Q: The target is Mu-like prophage FluMu protein C from Haemophilus influenzae: MAHYFGGKSFYLPAGDKIKEALRDAQIYQEFNGKNVPDLIKKYRLSESTIYAILRNQRTLQRKRHQMDFNFS

The starting antibody Fv, numbered sequentially along its heavy (HC) and light (LC) chains, is: VH: QVQLVQSGAEVKKPGASVKVSCKASGYTFRNYLIEWVRQAPRQGLEWMGEIPAENGNDRLNQKFKDRVTMTRDTSTSTVYMELSSLRSEDTAVYYCARDENWITLFYWGQGTLVTVSS VL: DIVMTQTPLSLSVTPGQPASISCRSSQSNPMILELTDNYWYLHKPGQPPQLLIYEASNRASGVPDRFSGSGSGTDFTLKISRVEAEDVGVYYCMQDLLGQITFGGGTKVEIK

A model of the two together, with the target as the first chain:
């Protein structure tokens, strides 16, 4: 439903989630084991948020569809 | 069964480049990373970097960043590691390896001896 | 820079006797230590490295039960309860910090 006050059409948040996903992938690509202080400054995120992003991105990169090797 | 089969031994002169291949089989190639590790007699085991088969967005040990190029060819299920500006210190056995169920460096290729000598 | 320090640098062991190898990380930040996975590998002459221990204490499939790993935080230990001739080689501890992999300097084990 369009927003009646403020005169703007309905905002869809999907664009923000896409931008965050691309940012997070870029942070992981740039991570080199030594540059967390630089990532904090560049992306304006807390240290704990940077490490949470890195953990999640590592998980996604190591994602396994184990159908070829699952025997249960 | 997972297999990583590497290219054969190479002898190179200082300043040359070497390109080692690692052909993967027995699994869905696009779903995994390949790691590269070398073993030099004087330096022990040393991680060089990794390349996701899905997108090729490699991550390199900063020590090698300016001399290593990693690529993959999804049509042949093969990854490549190229090391340039070779020095005698680069004489080593080069291994590719794959993780398994969150366990790093679980499957290993047979190794590729690269000898750098004048 | 994070350094993984192994001690001793070499061991000469009478067959059937125990051996113990220590690995210490120079990392002091508890948040980073929680994100780090610890491993042990054996590099036997003429073979690729072999995974022995993952997640500090879990034996990999096919590894004999005479091998055991322990430790947490900065200090890790690999023990071999009875060293056999086939255990000769160089043992490496390894740290995986979110895809950044660091090996220890290695411990050479030989039979005397």
């Amino acid at each position: 439903m369009a927003h009646y006050f403020g005169g703007k059409s309905f905002y869809l948040p999907a664009g923000d989630k896409i931008k965050e996903a691309l940012r997070d992938a870029q942070i992981y690509q740039e991570f080199n084991g030594k540059n967390v202080p630089d990532l904090i400054k560049k992306y304006r995120l807390s240290e704990s948020t940077i490490y949470a992003i890195l953990r999640n991105q590592r998980t996604l990169q190591r994602k396994r569809h184990q159908m070829d090797f699952n025997f249960s | 069964q997972v297999q990583l089969v590497q290219s054969g031994a190479e002898v190179k002169k200082p300043g040359a480049s070497v390109k080692v291949s690692c052909k993967a089989s027995g699994y869905t190639f696009r779903n995994y990373l390949i790691e590269w590790v070398r073993q030099a007699p004087r330096q022990g085991l040393e991680w060089m970097g990794e390349i996701p088969a899905e997108n090729g967005n490699d991550r390199l040990n900063q020590k090698f960043k300016d001399r290593v190029t990693m690529t993959r060819d999804t049509s042949t299920s093969t990854v490549y590691m190229e090391l340039s500006s070779l020095r005698s210190e680069d004489t080593a056995v080069y291994y590719c390896a794959r993780d398994e169920n969150w366990i790093t460096l679980f499957y290993w290729g047979q190794g590729t001896l690269v000898t750098v000598s004048s | 820079d994070i350094v993984m320090t192994q001690t001793p640098l070499s061991l000469s062991v009478t067959p059937g006797q125990p051996a113990s190898i220590s690995c210490r990380s120079s990392q002091s930040n508890p948040m980073i230590l929680e994100l780090t996975d610890n491993y042990w590998y054996l590099h036997k002459p003429g073979q690729p490295p072999q995974l022995l221990i993952y997640e500090a204490s879990n034996r990999a499939s096919g590894v004999p039960d005479r091998f055991s790993g322990s430790g947490s935080g900065t200090d890790f230990t690999l023990k071999i309860s009875r060293v056999e001739a086939e255990d000769v080689g160089v043992y490496y501890c390894m740290q995986d910090l979110l895809g950044q992999i660091t090996f220890g300097g290695g411990t050479k084990v030989e039979i005397k």

A: All structures and outcomes here are predicted rather than measured, and real binding may differ.

Q: What is the expected affinity change for HC Asn57→Thr/HC Asp99→Tyr/LC Gln100→Leu?

A: None to speak of, so the start remains the incumbent. Originally, HC Asn57 grazes target Gln29, HC Asp99 salt-bridges target Arg62, and LC Gln100 rests against target Phe31, Asn32 and Gly33. The variant cannot be placed reliably, leaving the tie unexplained.

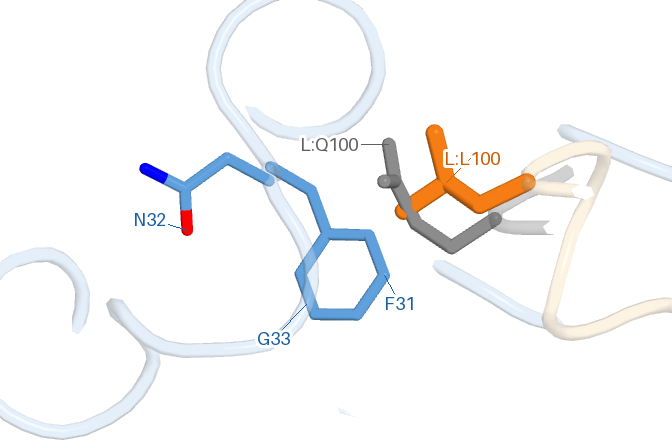
LC Gln100→Leu is shown with the old side chain gray, the new one orange, and target Phe31, Asn32 and Gly33 blue. The close-ups each come from a single predicted structure, whose polar contacts are dashed; some don't hold up in repeat predictions, and the text doesn't count them.

Q: Classify the predicted effect of HC Asp99→Arg/HC Trp102→Gly/HC Ile103→Arg on affinity: enhancing, neutral, or detrimental?

A: Neutral, and the incumbent stays. The original residues all meet target Arg62: HC Asp99 by a salt bridge, HC Trp102 by packing and a backbone hydrogen bond, and HC Ile103 only lightly. Their replacements' contacts are uncertain.

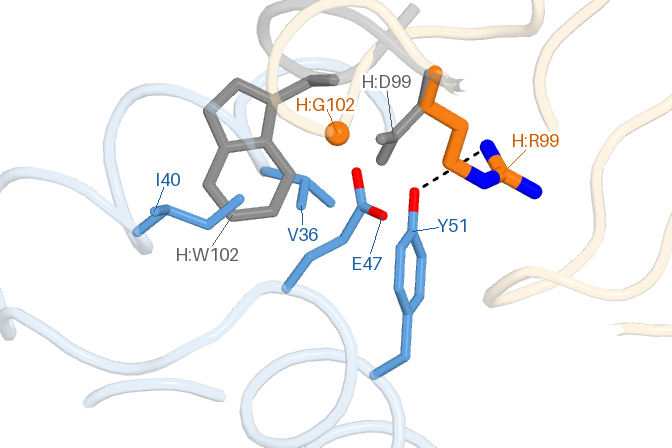
HC Trp102→Gly/HC Asp99→Arg, with the old binder overlaid on the new pose, near target Val36, Ile40, Glu47 and Tyr51.

Q: Should I expect HC Leu33→Asp/HC Asp58→Thr/HC Trp102→Gly to leave binding intact, or change it?

A: Expect a large change for the better, and all three carry forward. In CDR-H1, HC Leu33 only brushes target Gln61 and Arg58, whereas aspartate salt-bridges target Arg64 and hydrogen-bonds to target Gln61 and His65. HC Thr58 loses a backbone hydrogen bond to target Gln29, while HC Gly102 keeps one to target Arg62 without tryptophan's packing. A carboxylate plausibly suits this polar, basic helix, though no substitution is isolated.

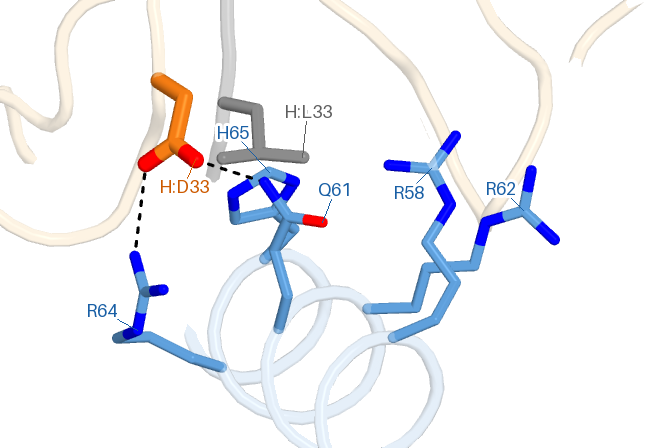
HC Leu33→Asp beside target Arg58, Gln61, Arg62, Arg64 and His65.

Q: Describe the predicted binding consequence of HC Pro52→Asn/HC Ala53→Pro.

A: None. Both CDR-H2 positions go from no stable contact to skimming target Arg64. HC Arg30 gains a salt bridge to target Asp68 while HC Asp33 loses contacts with target His65, perhaps an even trade. Neither substitution is kept.

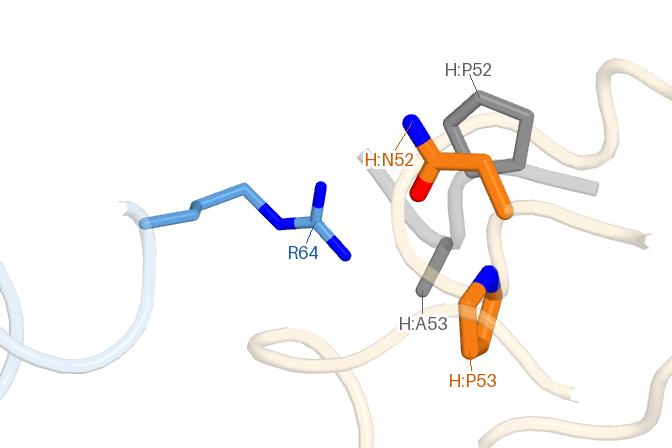
HC Pro52→Asn/HC Ala53→Pro beside target Arg64.

Q: What is the expected affinity change for HC Thr28→Val/LC Asp96→Tyr?

A: A decrease. HC Thr28 hydrogen-bonds to target Asp68, and LC Asp96 in CDR-L3 salt-bridges target Arg58 and Arg62. Neither replacement holds a contact, and the binder shifts. Losing the hydroxyl, the charge or both could be responsible.

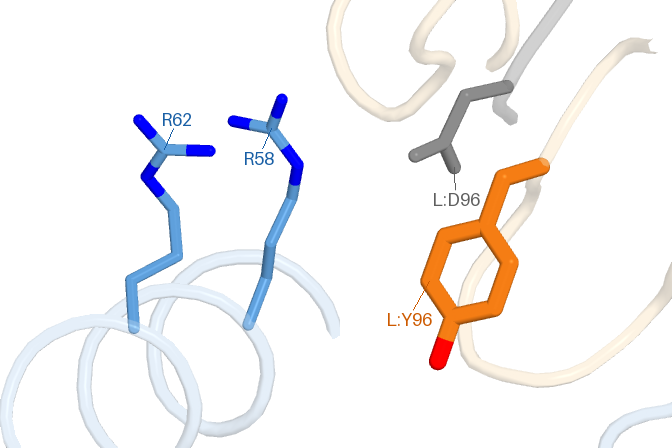
LC Asp96→Tyr beside target Arg58 and Arg62.

Q: Is HC Gly102→Gln/LC Tyr39→Arg predicted to be enhancing, neutral, or detrimental?

A: Detrimental. HC Gly102's backbone hydrogen bond to target Arg62 gives way to a glancing contact. LC Tyr39 grazes that same arginine, and its replacement puts a positive charge nearby, which probably repels it.

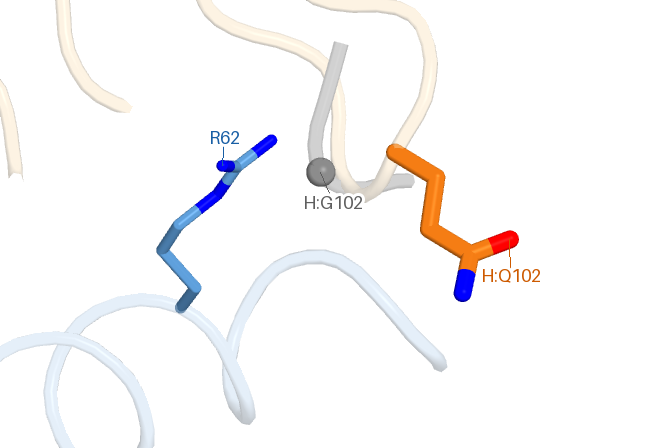
HC Gly102→Gln beside target Arg62.

Q: Should I expect HC Tyr27→Asn/HC Arg59→Ile/HC Gly102→Glu to preserve binding, or change it?

A: Expect it to become much worse. In the incumbent, HC Arg59 in CDR-H2 hydrogen-bonds to target Tyr28 and lies against it and target Gln29. HC Tyr27 brushes target Asp68, and HC Gly102 bonds to target Arg62. Isoleucine cannot make arginine's hydrogen bond, but without a dependable pose the cause stays open.

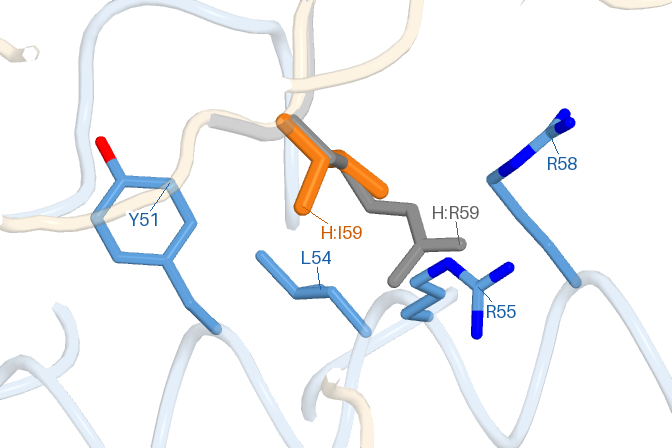
HC Arg59→Ile, with the old binder overlaid on the new pose, near target Tyr51, Leu54, Arg55 and Arg58.

Q: Briefly, what is the modelled binding consequence of HC Asn31→Glu/LC Leu98→Phe?

A: A steep decline. HC Asn31 has only light contacts around target His65, while LC Leu98 nestles against target Phe31, Leu54 and Arg58. A rigid aromatic ring might crowd that spot, though the variant's placement is too uncertain to tell.

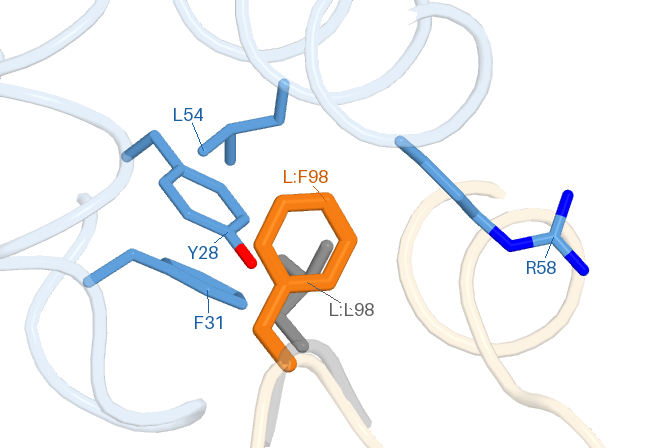
LC Leu98→Phe, with the old binder overlaid on the new pose, near target Tyr28, Phe31, Leu54 and Arg58.

Q: What is the expected affinity change for HC Asp33→Tyr/HC Asp99→Arg?

A: A decrease. Both aspartates hydrogen-bond to target His65 in the incumbent. In the variant the binder moves, with HC Tyr33 against target His3, Phe5 and Gly6, and HC Arg99 just reaching target Gln61. Removing these acids probably loosens the hold on the basic helix.

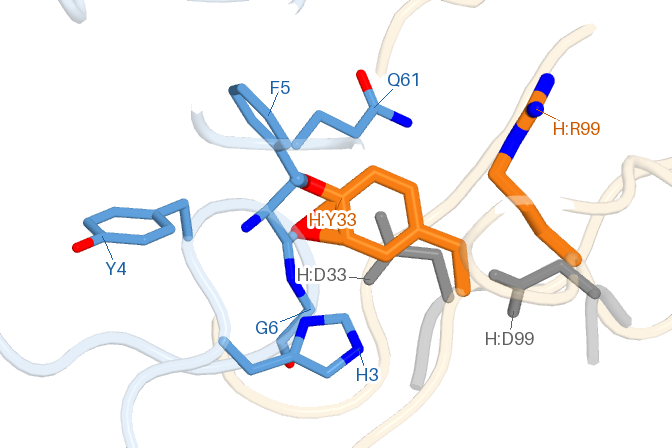
HC Asp33→Tyr/HC Asp99→Arg, with the old binder overlaid on the new pose, near target His3, Tyr4, Phe5, Gly6 and Gln61.

Q: How would you classify the predicted effect of HC Asn31→Asp/HC Arg59→Tyr/LC Ile32→Leu on affinity?

A: Strongly detrimental. The substitutions replace HC Asn31 near target His65, HC Arg59 bonded to target Tyr28, and LC Ile32 packed against target Tyr51. No trustworthy pose emerges to show which matters most.

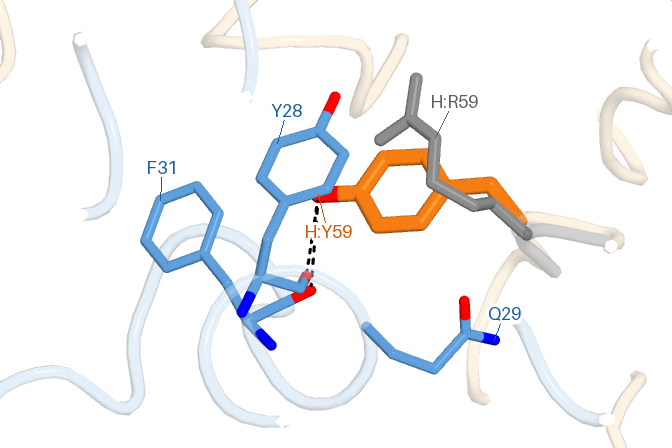
HC Arg59→Tyr, with the old binder overlaid on the new pose, near target Tyr28, Gln29 and Phe31.

Q: Should I expect HC Arg59→Met/HC Asp99→Gln/LC Leu97→Glu to leave binding intact, or change it?

A: Expect a large change for the worse. The original residues engage target Tyr28, His65 and Phe31, respectively. Methionine lacks arginine's hydrogen-bond donors, and glutamate may suit an aromatic neighbor poorly, but the new contacts are unresolved.

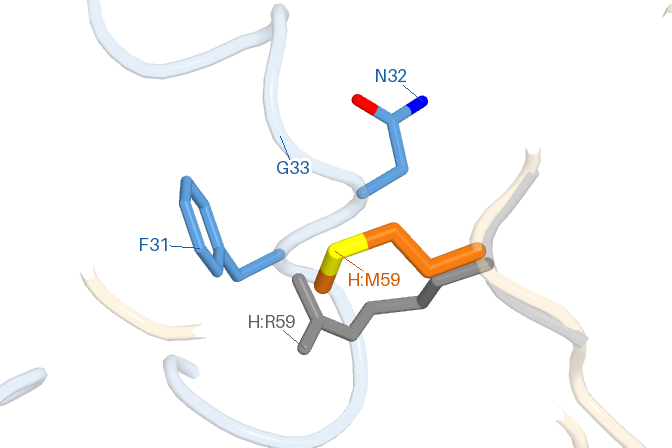
HC Arg59→Met with target Phe31, Asn32 and Gly33.

Q: Describe the predicted binding consequence of LC Gln100→Leu.

A: Improvement. This CDR-L3 position gives up a hydrogen bond to target Phe31's backbone and contact with target Gly33, but still lies against target Phe31 and Asn32. LC Leu98 gains a backbone hydrogen bond to target Tyr28. Leucine plausibly suits the aromatic patch, although its earlier tie in another combination suggests that context matters. It joins the incumbent.

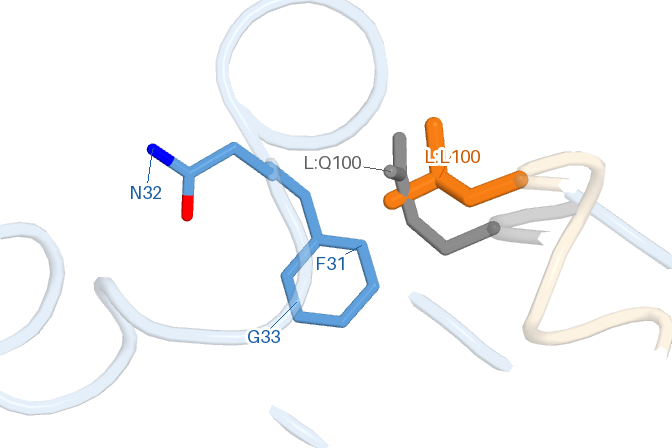
LC Gln100→Leu beside target Phe31, Asn32 and Gly33.

Q: What is the expected affinity change for HC Pro52→Asn/LC Met31→Arg?

A: An increase, and both carry forward. LC Arg31 in CDR-L1 leans on target Tyr51 as methionine does. HC Asn52 newly brushes target Arg64, to which HC Arg30 gains a backbone hydrogen bond, while some other CDR-H1 contacts disappear. These exchanges do not clearly explain the gain.

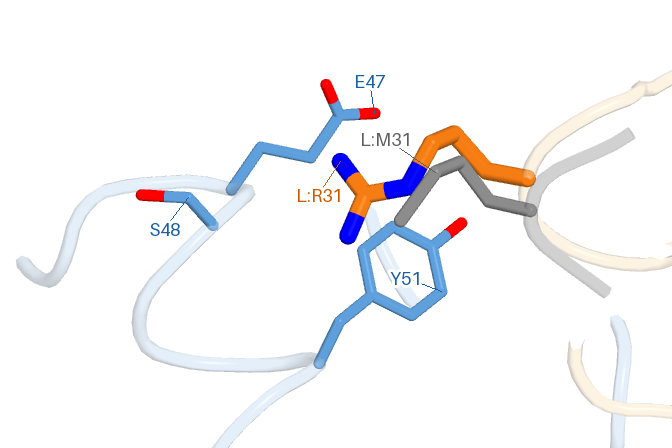
LC Met31→Arg beside target Glu47, Ser48 and Tyr51.

Q: Classify the predicted effect of HC Arg59→Leu/HC Thr104→Asp: enhancing, neutral, or detrimental?

A: Severely detrimental. The incumbent's HC Arg59 and HC Thr104 hydrogen-bond to target Tyr28 and Arg58, respectively, and the variant has no reliable placement. Every variant replacing HC Arg59 has fallen sharply, suggesting that it matters, though it never changes alone.

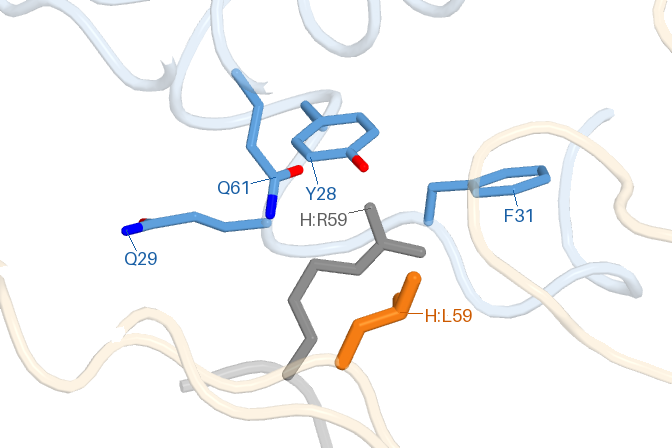
HC Arg59→Leu with target Tyr28, Gln29, Phe31 and Gln61.

Q: Should I expect HC Arg30→Lys/LC Tyr39→Gln to preserve binding, or change it?

A: Expect a change for the worse. HC Lys30 retains the backbone hydrogen bond to target Arg64, while LC Gln39 loses tyrosine's faint contact with target Arg62. The binder shifts, and HC Asp33 and HC Glu50 lose hydrogen bonds to target Gln61, so the cost may be indirect.

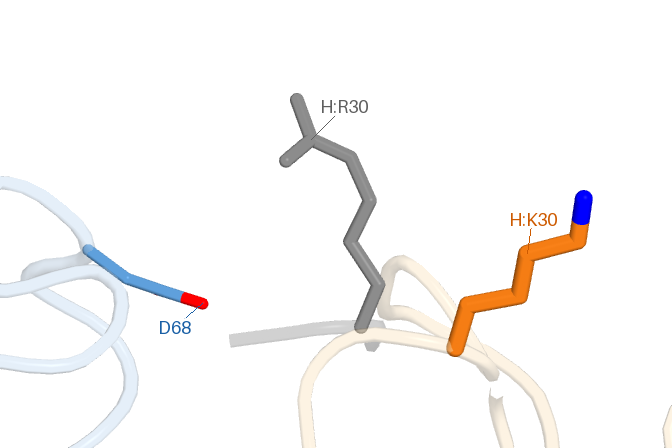
HC Arg30→Lys beside target Asp68.

Q: What is the modelled binding consequence of LC Asp96→Leu?

A: Decline. The salt bridges to target Arg58 and Arg62 vanish, leucine finds no lasting partner, and the binder repositions. Together with the tyrosine variant, this lone substitution suggests that the position needs its negative charge.

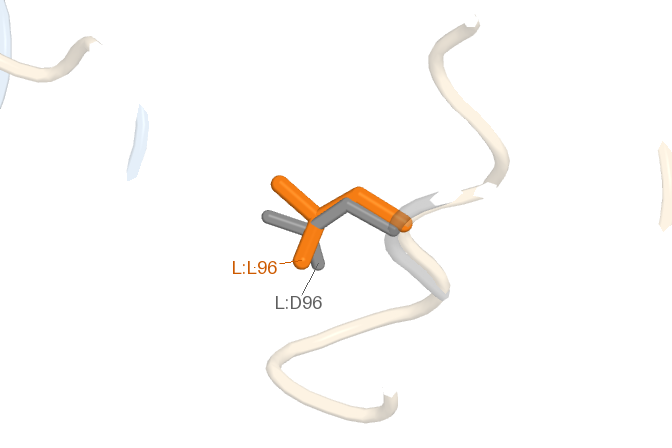
LC Asp96→Leu, with the old binder overlaid on the new pose and no target residue near enough to draw.

Q: Which design is best overall?

A: The incumbent, carrying HC Leu33→Asp/HC Pro52→Asn/HC Asp58→Thr/HC Trp102→Gly/LC Met31→Arg/LC Gln100→Leu. It is predicted to bind far better than the start, with moderate confidence in its interface. Its sequence is: VH: QVQLVQSGAEVKKPGASVKVSCKASGYTFRNYDIEWVRQAPRQGLEWMGEINAENGNTRLNQKFKDRVTMTRDTSTSTVYMELSSLRSEDTAVYYCARDENGITLFYWGQGTLVTVSS VL: DIVMTQTPLSLSVTPGQPASISCRSSQSNPRILELTDNYWYLHKPGQPPQLLIYEASNRASGVPDRFSGSGSGTDFTLKISRVEAEDVGVYYCMQDLLGLITFGGGTKVEIK

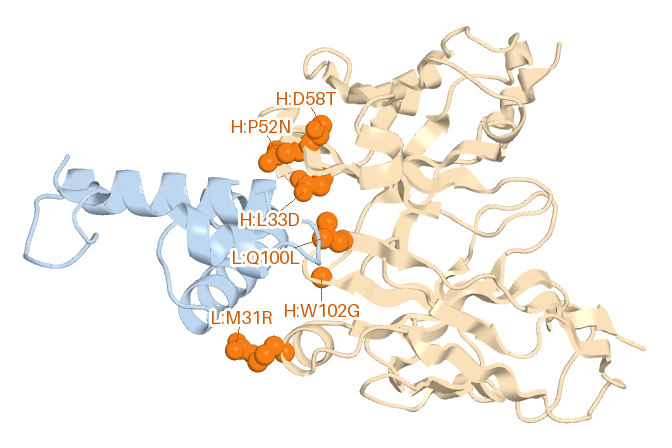
The final complex, with the target pale blue, the binder pale orange, and side chains differing from the start as orange spheres.

Q: What does this target want from a binder?

A: The predictions favor acids facing its basic helix: LC Asp96 at target Arg58 and Arg62, and HC Asp33 at target Gln61 and Arg64. They also favor nonpolar packing by LC Leu97, LC Leu98 and LC Leu100 around target Phe31, a hydrogen bond from HC Arg59 to target Tyr28, and the small HC Gly102 beside target Arg62.

They disfavor removing those acids, replacing HC Arg59, putting a positive charge at LC position 39, or adding bulk or charge to the leucine patch. Only LC positions 96 and 100 are varied alone, so the other preferences are inferred from combined substitutions.